The target is a thioesterase from an unclassified Helicobacter.

Target sequence: MDEITNTALSERNIALDINTKLAGELTHMSTGVAHLNFTPTEDMRLDNRLVSSGFIFNSASFCALSAVNKRNSLVIGADIKFLAPIELGYTIKFKANALQDDTKKIEVQVEGFLLDIKVFYGMFYIAVFDKGIFKLKKGES

The binder is an antibody Fv, which starts as: VH: QVQLQQSGAELVRPGTSVKVSCKASGYTLTDFGIEWIKQRPGQGLEWIGVIFPSNGKTNYNEKFRVKATLTADKSSSTAYMQLSSLTSDDSAVYFCARTPFAYWGQGTLVTVSA VL: DIVMTQAAPSVPVTPGESVSISCRSSKSLQDFFGVNNLFWFLQRPGQSPQVLIYRASLRQSGVPDRFSGSGSGTAFTLRISRVEAEDVGVYYCMQSLQEPFTFGSGTRLEIK

The two are predicted to dock like this:
């Protein structure tokens, strides 16, 4: 069904202001699923050709939020493993799969691949809020 | 489309210097490193070094550390390699390539002749 | 420096057949994560080298699946199935475990 592919990319509800040069480009979205391509650049280097792991985490987080695709959601924790070195100029494909659909706390499995080799795994914990975080600071609810 | 366009062939005398250019287009020069590779006629390939144009950091093959100087100019989107104190051993085709070697320039022939 | 050895300077092949090209390193190219840091390049006549394979077995984008890389540690093989006329050129391996990166001497593929 081409409806699943087209709807996901054109109807994104979260991370609208993310810097995709830093976080990567979404290639697929559907209910509970997101795929993302990430090609690290020089601004993301640890030393020499190695990429600082924080940028890998940033891309994985973006992929996880996109799989949830809910307004007013935020990553509140993660358990992650970096399974191979990530180097400048190689494209990593992230695949995210959300484990719940209509809840306030959602677990999202994220895997990162260099071709067919897994280089990243994480479980992301995402909270979904009824209102924007800044509206809650009025102190009344 | 990513392209690396190198300067034309050079015919130079021993003891002089030469500067080879590598102009990047289709991407931002400061996003990726530029590798330099030497190929002598009928022979294999030697890695000279790399420059990371974002901050100008260089790593050299020690064999070339005195011979070659790698620089980059962000404003012209061009990386450079200068070869000094030329001898006949420096006669070769020199390539630039973007990390991690997916895009190559067309090569620059340097001929050192008395 | 890590020495890369390609024992065969040339390999003849009949179009449509398969061929294997060997490369050995003086030290293991396997890093802490088990990744083999080896490239295969093709340089066609009059052209710049192009990446075929990285990390010993991963195919560069746009490279046909008739090219495959295998091996680990110190011994590596590039296999080309169903060889075509455009595959003529010199094949180089290169280690990327440590700088300076070093190349094998090349293996020329020749159509007979």
């Amino acid at each position: 069904m081409d409806e699943i592919t087209n709807t996901a990319l054109s109807e994104r509800n979260i991370a609208l202001d993310i810097n995709t040069k830093l976080a990567g480009e979404l290639t697929h979205m559907s209910t509970g699923v997101a795929h993302l391509n990430f090609t690290p650049t020089e601004d993301m280097r640890l030393d020499n050709r190695l990429v600082s792991s924080g940028f890998i985490f940033n891309s994985a987080s973006f992929c996880a939020l996109s799989a949830v695709n809910k307004r007013n959601s935020l990553v509140i924790g993660a358990d992650i493993k970096f399974l191979a070195p990530i180097e400048l100029g190689y494209t990593i494909k992230f695949k995210a799969n959300a484990l719940q659909d209509d809840t306030k706390k959602i677990e999202v499995q994220v895997e990162g691949f260099l071709l067919d080799i897994k280089v990243f795994y994480g479980m992301f914990y995402i909270a979904v809020f009824d209102k924007g975080i800044f509206k809650l600071k009025k102190g009344e609810s | 489309q990513v392209q690396l366009q190198q300067s034309g062939a050079e015919l130079v005398r021993p003891g002089t210097s030469v500067k080879v250019s590598c102009k990047a287009s289709g991407y931002t020069l400061t996003d990726f490193g530029i590798e330099w590779i030497k190929q002598r006629p009928g022979q294999g390939l030697e890695w000279i070094g790399v420059i990371f144009p974002s901050n100008g950091k260089t790593n050299y093959n020690e064999k070339f550390r005195v011979k070659a100087t790698l620089t980059a100019d962000k404003s012209s989107s061009t990386a450079y390699m200068q070869l000094s104190s030329l001898t006949s051993d420096d006669s070769a085709v020199y390539f630039c390539a973007r990390t991690p070697f997916a895009y190559w320039g067309q090569g620059t022939l340097v001929t050192v002749s008395a | 420096d890590i020495v890369m050895t390609q024992a065969a300077p040339s390999v003849p092949v009949t179009p449509g057949e398969s061929v294997s090209i060997s490369c050995r390193s003086s030290k293991s190219l396997q890093d802490f994560f088990g990744v083999n840091n080896l490239f295969w390049f093709l340089q066609r006549p009059g052209q710049s080298p192009q990446v075929l394979i990285y990390r010993a077995s991963l195919r560069q984008s746009g490279v046909p699946d008739r090219f495959s890389g295998s091996g680990s540690g110190t011994a590596f093989t590039l296999r080309i199935s169903r060889v075509e006329a455009e595959d003529v050129g010199v094949y180089y391996c290169m280690q990327s475990l440590q700088e300076p990166f070093t190349f094998g001497s090349g293996t020329r593929l020749e159509i007979k």

Residues are numbered sequentially along each chain. The site on the target is mostly loops, with a polar stretch (Glu42, Arg45, Asn48, Arg49) and a more hydrophobic surface (Leu88, Tyr90, Leu114, Leu115, Ile117). All structures and outcomes here are computed predictions, untested by experiment. Each mutant is made from and compared with the template, the best design so far.

## Mutant 1: heavy-chain F52Y/A102D

Heavy-chain Phe52, in CDR-H2, lies against target Glu42, Arg45, Asn48, Arg49 and Leu88, while Ala102, in CDR-H3, makes no lasting contact. Predicted affinity increases, and this mutant becomes the template. The tyrosine keeps the packing except at target Arg49, and the aspartate finds no steady partner. The contacts do not explain the gain.

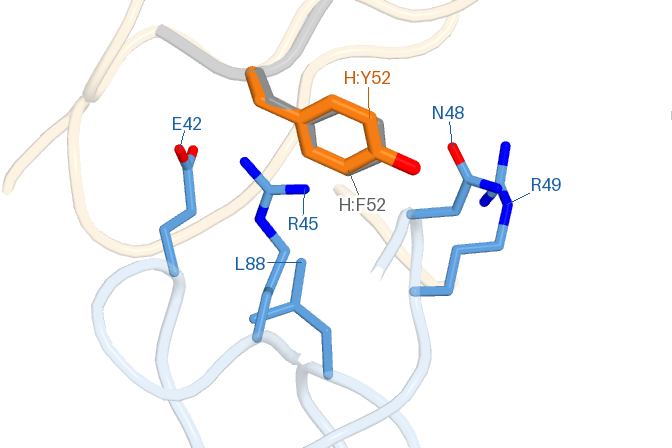
Heavy-chain F52Y, with the old side chain gray, the new one orange, and target Glu42, Arg45, Asn48, Arg49 and Leu88 blue. Dashes in these pictures mark polar contacts in a single prediction; a bond that most other predictions lack is treated as absent in the text.

## Mutant 2: heavy-chain D31Y, light-chain Y54S

Heavy-chain Asp31, in CDR-H1, forms a salt bridge with target Lys21, touches Thr41 and shares a backbone hydrogen bond with Glu42. Light-chain Tyr54, a framework residue, rests on target Tyr90 and Leu114. Predicted binding is much weaker. The salt bridge disappears, and the serine only grazes target Tyr90. Lost aromatic packing is a plausible cause, though the swaps cannot be separated here.

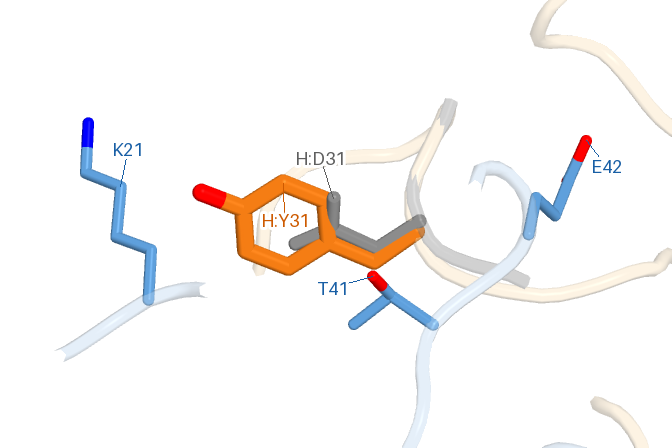
Heavy-chain D31Y beside target Lys21, Thr41 and Glu42.

## Mutant 3: heavy-chain Y52G

Heavy-chain Tyr52 spans target Glu42, Arg45, Asn48 and Leu88. With glycine there, the design is predicted to bind worse. Only faint contacts with target Glu42 and Arg45 remain, and heavy-chain Phe32 loses several of its own. The ring probably fills space that a bare backbone leaves empty.

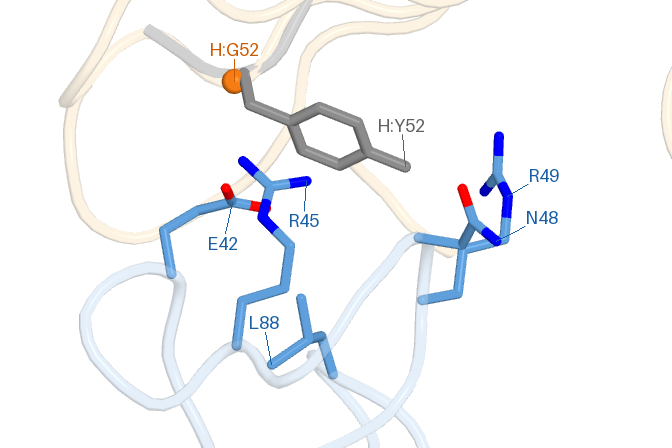
Heavy-chain Y52G with target Glu42, Arg45, Asn48, Arg49 and Leu88.

## Mutant 4: light-chain N37H

Light-chain Asn37, in CDR-L1, just brushes target Glu87. The modelled interaction gets stronger, so the histidine joins the template. It lightly touches both Pro85 and Glu87 on the target. Its larger polar ring may fit this edge better, but such faint contacts explain little.

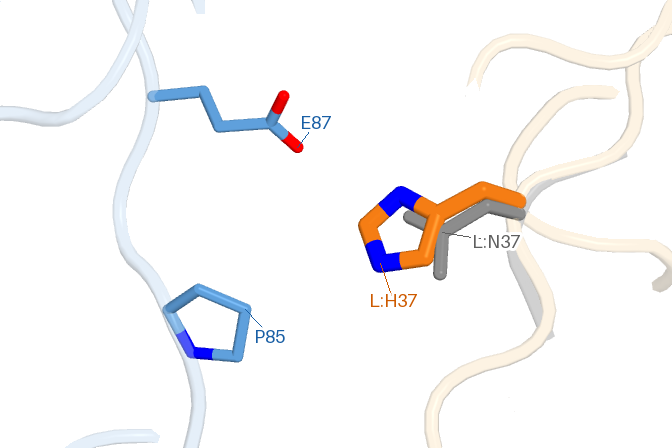
Light-chain N37H near target Pro85 and Glu87.

## Mutant 5: heavy-chain Y52L, light-chain L58T

Heavy-chain Tyr52 lies along the target's polar stretch, and light-chain Leu58, in CDR-L2, sits against target Leu114, Leu115 and Ile117. Predicted affinity decreases sharply. The new leucine packs only against target Arg45, and the threonine only against Leu115. Shrinking two contact patches at once likely accounts for the drop.

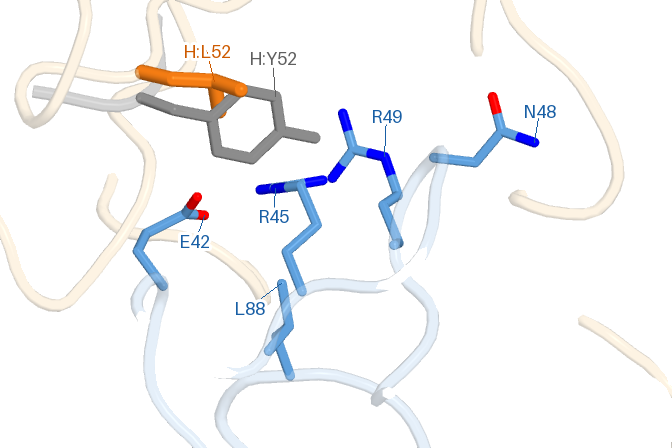
Heavy-chain Y52L with target Glu42, Arg45, Asn48, Arg49 and Leu88.

## Mutant 6: heavy-chain N59Y

Heavy-chain Asn59, in CDR-H2, hydrogen-bonds to target Asn48. The swap is predicted to be deleterious. Tyrosine bonds to target Glu42 and Arg45 instead, and heavy-chain Asn55 gains contacts, but heavy-chain Asp31 and Phe32 both lose their packing against target Thr41. The bulky ring seems to shift the antibody, making new bonds at the expense of the existing fit.

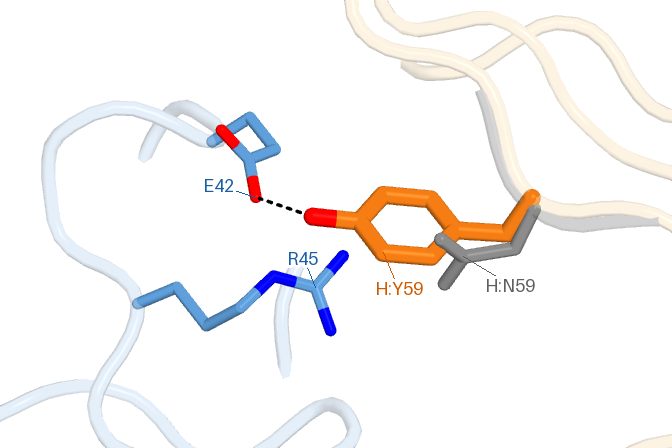
Heavy-chain N59Y near target Glu42 and Arg45, with the old binder laid onto the new pose.

## Mutant 7: light-chain L58D

Light-chain Leu58 meets the target's cluster of Leu114, Leu115 and Ile117. This mutant is predicted to bind far worse. Aspartate keeps just a glancing contact with target Ile117. Burying a charge is costly without a polar partner, and these hydrophobic side chains probably offer nothing in return.

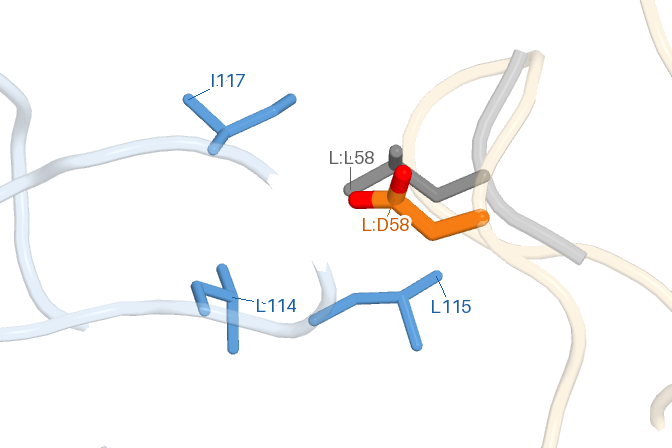
Light-chain L58D facing target Leu114, Leu115 and Ile117.

## Mutant 8: heavy-chain T30I/G33S

In CDR-H1, heavy-chain Thr30 skims target Glu42, and heavy-chain Gly33 skims both Glu42 and Leu88. The modelled interaction gets much weaker. Both new residues scarcely reach target Glu42, while heavy-chain Phe32 loses its backbone hydrogen bond to it and heavy-chain Tyr52 leaves target Leu88. The loop may sit differently, and either swap could be responsible.

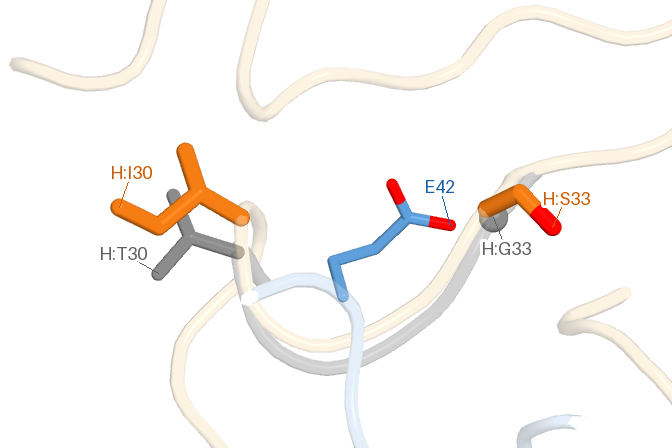
Heavy-chain T30I/G33S beside target Glu42.

## Mutant 9: heavy-chain G33P/P53T/N55K, light-chain L97F

Heavy-chain Gly33, Pro53 and Asn55 all make marginal contact with target Glu42; the glycine also brushes target Leu88, and the asparagine Arg45. Light-chain Leu97, in CDR-L3, has no steady partner. The combination is predicted to be beneficial, and all four swaps enter the template.

Heavy-chain Pro33 now packs against target Glu42 and Leu88, and heavy-chain Thr53 hydrogen-bonds to that glutamate through backbone and side chain. The lysine stays peripheral and the phenylalanine makes no lasting contact. Heavy-chain Val50 and Tyr52 also engage target Arg49, although heavy-chain Phe32 and Tyr52 give up target Leu88. A closer fit around the glutamate is the likely benefit, but no single swap can take the credit.

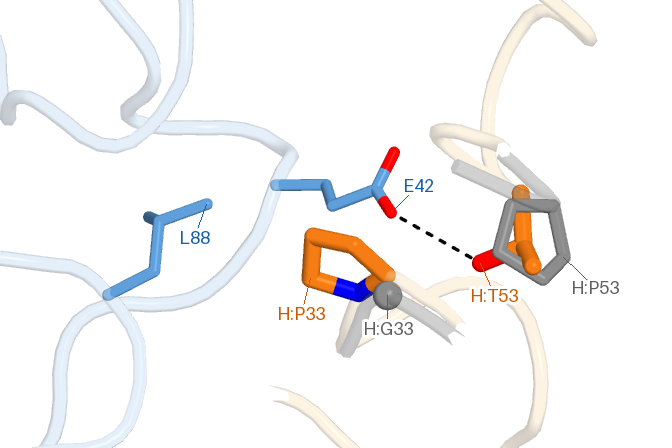
Heavy-chain G33P/P53T with target Glu42 and Leu88.

## Mutant 10: heavy-chain D31P/I51S, light-chain Y54A/L58F

Heavy-chain Asp31 contacts target Lys21, Thr41 and Glu42, the last of which heavy-chain Ile51 grazes. Light-chain Tyr54 and Leu58 cover the hydrophobic surface. Predicted binding is weaker. The proline retains only the backbone hydrogen bond, the serine stays marginal, and the alanine hardly reaches target Tyr90. Phenylalanine preserves the leucine's contacts, so the proline and alanine are the likelier causes.

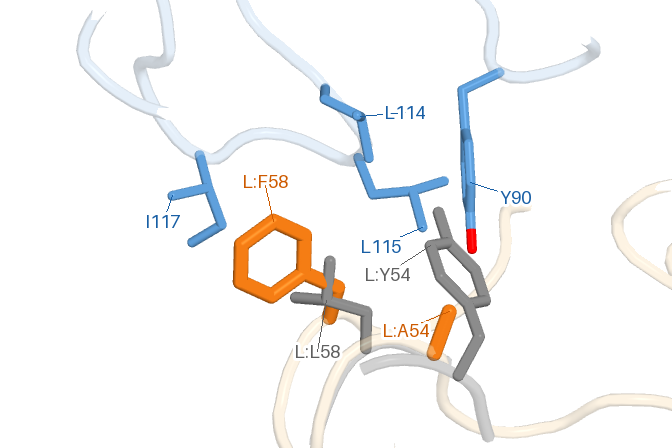
Light-chain Y54A/L58F against target Tyr90, Leu114, Leu115 and Ile117.

## Mutant 11: heavy-chain D102I, light-chain F39Q

Heavy-chain Asp102 has no stable contact, and light-chain Phe39, in CDR-L1, lightly touches target Tyr90. Predicted affinity decreases. The isoleucine brushes target Gly89 and the glutamine Tyr90, while heavy-chain Val50 and Tyr52 each lose an interaction with target Arg49. The effect may be indirect, through how the loops are supported.

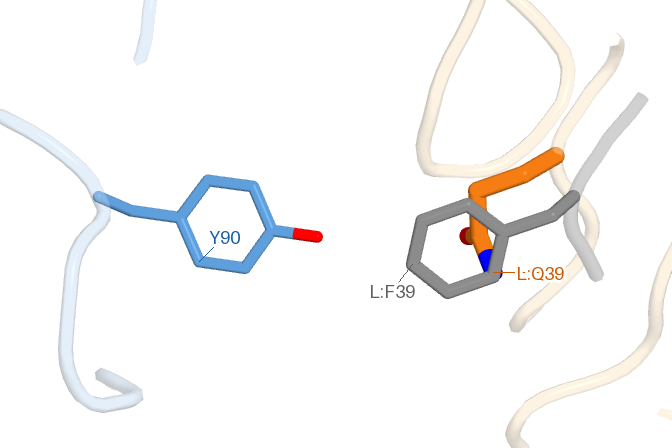
Light-chain F39Q near target Tyr90.

## Mutant 12: heavy-chain F32Y/N59G, light-chain V35A/F39G

Heavy-chain Phe32 rests on target Thr39, Thr41 and Gly89, and heavy-chain Asn59 bonds to target Asn48. Light-chain Val35 skims target Ala84 and Pro85, as light-chain Phe39 does Tyr90. Together the swaps are predicted to be deleterious. The tyrosine keeps the old packing, but the three smaller residues lose touch with the target, which probably explains the decline.

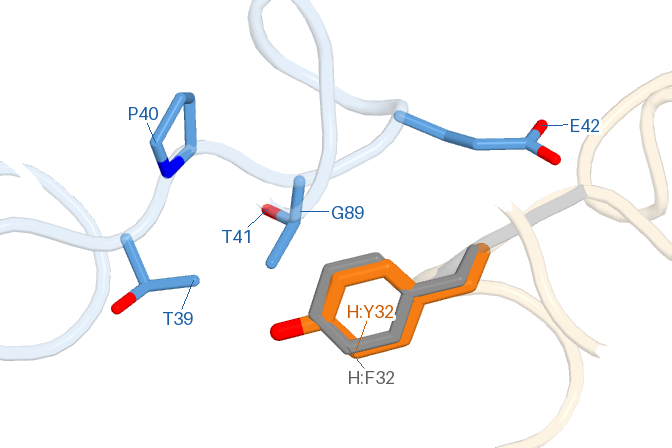
Heavy-chain F32Y with target Thr39, Pro40, Thr41, Glu42 and Gly89.

## Mutant 13: heavy-chain V50I

Heavy-chain Val50, in CDR-H2, leans on target Arg49. The swap is predicted to be neutral, and the template stays. Isoleucine only grazes the arginine, which also loses its contacts with heavy-chain Tyr52 and Thr99. These particular contacts apparently contribute little.

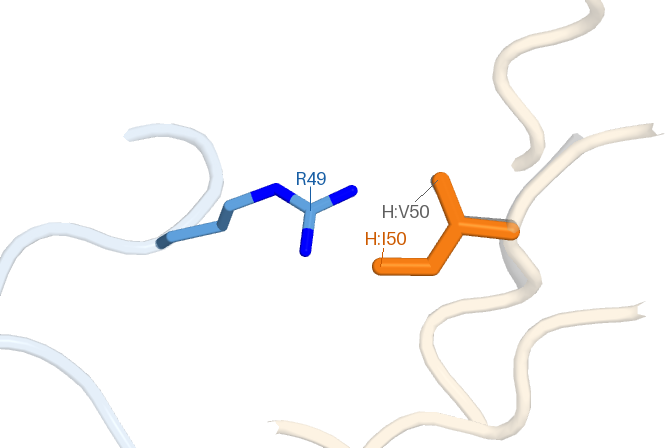
Heavy-chain V50I beside target Arg49.

## Mutant 14: heavy-chain Y52F

Heavy-chain Tyr52 now lies against target Glu42, Arg45, Asn48 and Arg49, hydrogen-bonding to the last. Predicted binding is about the same, so tyrosine is retained. Phenylalanine loses that bond and the glutamate contact but keeps the other packing, suggesting that the ring matters more than its hydroxyl.

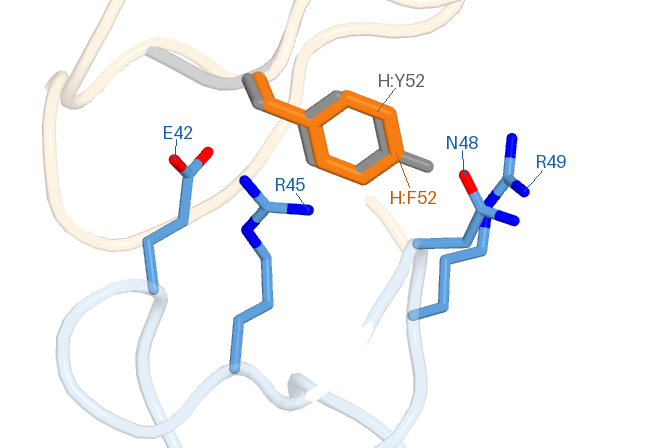
Heavy-chain Y52F with target Glu42, Arg45, Asn48 and Arg49.

## Mutant 15: heavy-chain D31N/Y52F

Heavy-chain Asp31 pairs with target Lys21, and heavy-chain Tyr52 bonds to target Arg49. Predicted affinity is essentially unchanged, and neither swap is kept. Both interactions vanish, but the ring still packs and the asparagine still holds target Thr41 and the Glu42 backbone. The salt bridge thus looks dispensable, which points to light-chain Y54S, or the bulk of heavy-chain Tyr31, as the trouble in mutant 2.

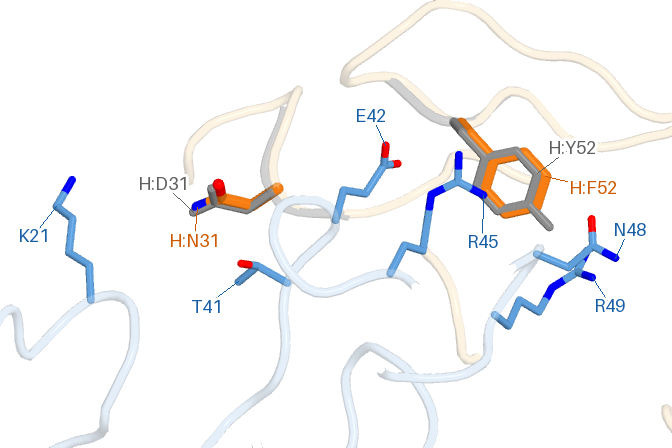
Heavy-chain D31N/Y52F with target Lys21, Thr41, Glu42, Arg45, Asn48 and Arg49.

## The final design

Mutant 9 is the best overall and is predicted to bind far better than the start. It carries heavy-chain G33P/F52Y/P53T/N55K/A102D and light-chain N37H/L97F.

Final sequence: VH: QVQLQQSGAELVRPGTSVKVSCKASGYTLTDFPIEWIKQRPGQGLEWIGVIYTSKGKTNYNEKFRVKATLTADKSSSTAYMQLSSLTSDDSAVYFCARTPFDYWGQGTLVTVSA VL: DIVMTQAAPSVPVTPGESVSISCRSSKSLQDFFGVNHLFWFLQRPGQSPQVLIYRASLRQSGVPDRFSGSGSGTAFTLRISRVEAEDVGVYYCMQSFQEPFTFGSGTRLEIK

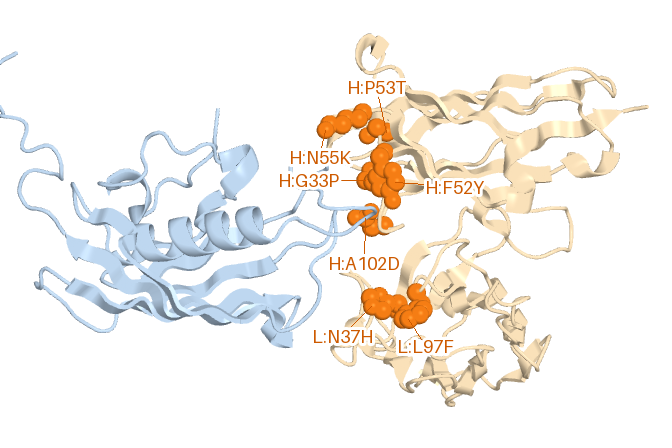
The final complex, with the target pale blue, the binder pale orange, and side chains that differ from the start as orange spheres.

## What this target wants

Along the target's polar stretch, the predictions favor an aromatic ring at heavy-chain 52 and asparagine at heavy-chain 59. They also favor a close fit around target Glu42, supplied by heavy-chain Pro33, Thr53 and Ser54, though none is tested alone. Heavy-chain Glu35 and light-chain Glu99 form salt bridges with target Arg49 but are never varied.

On the hydrophobic surface, they favor a large nonpolar side chain at light-chain 58 and probably the rings at light-chain 39 and 54, with histidine at light-chain 37 along the edge. They disfavor a charge facing target Leu114, Leu115 and Ile117, trimming the interface's large side chains, tyrosine at heavy-chain 59, and the heavy-chain T30I/G33S pair.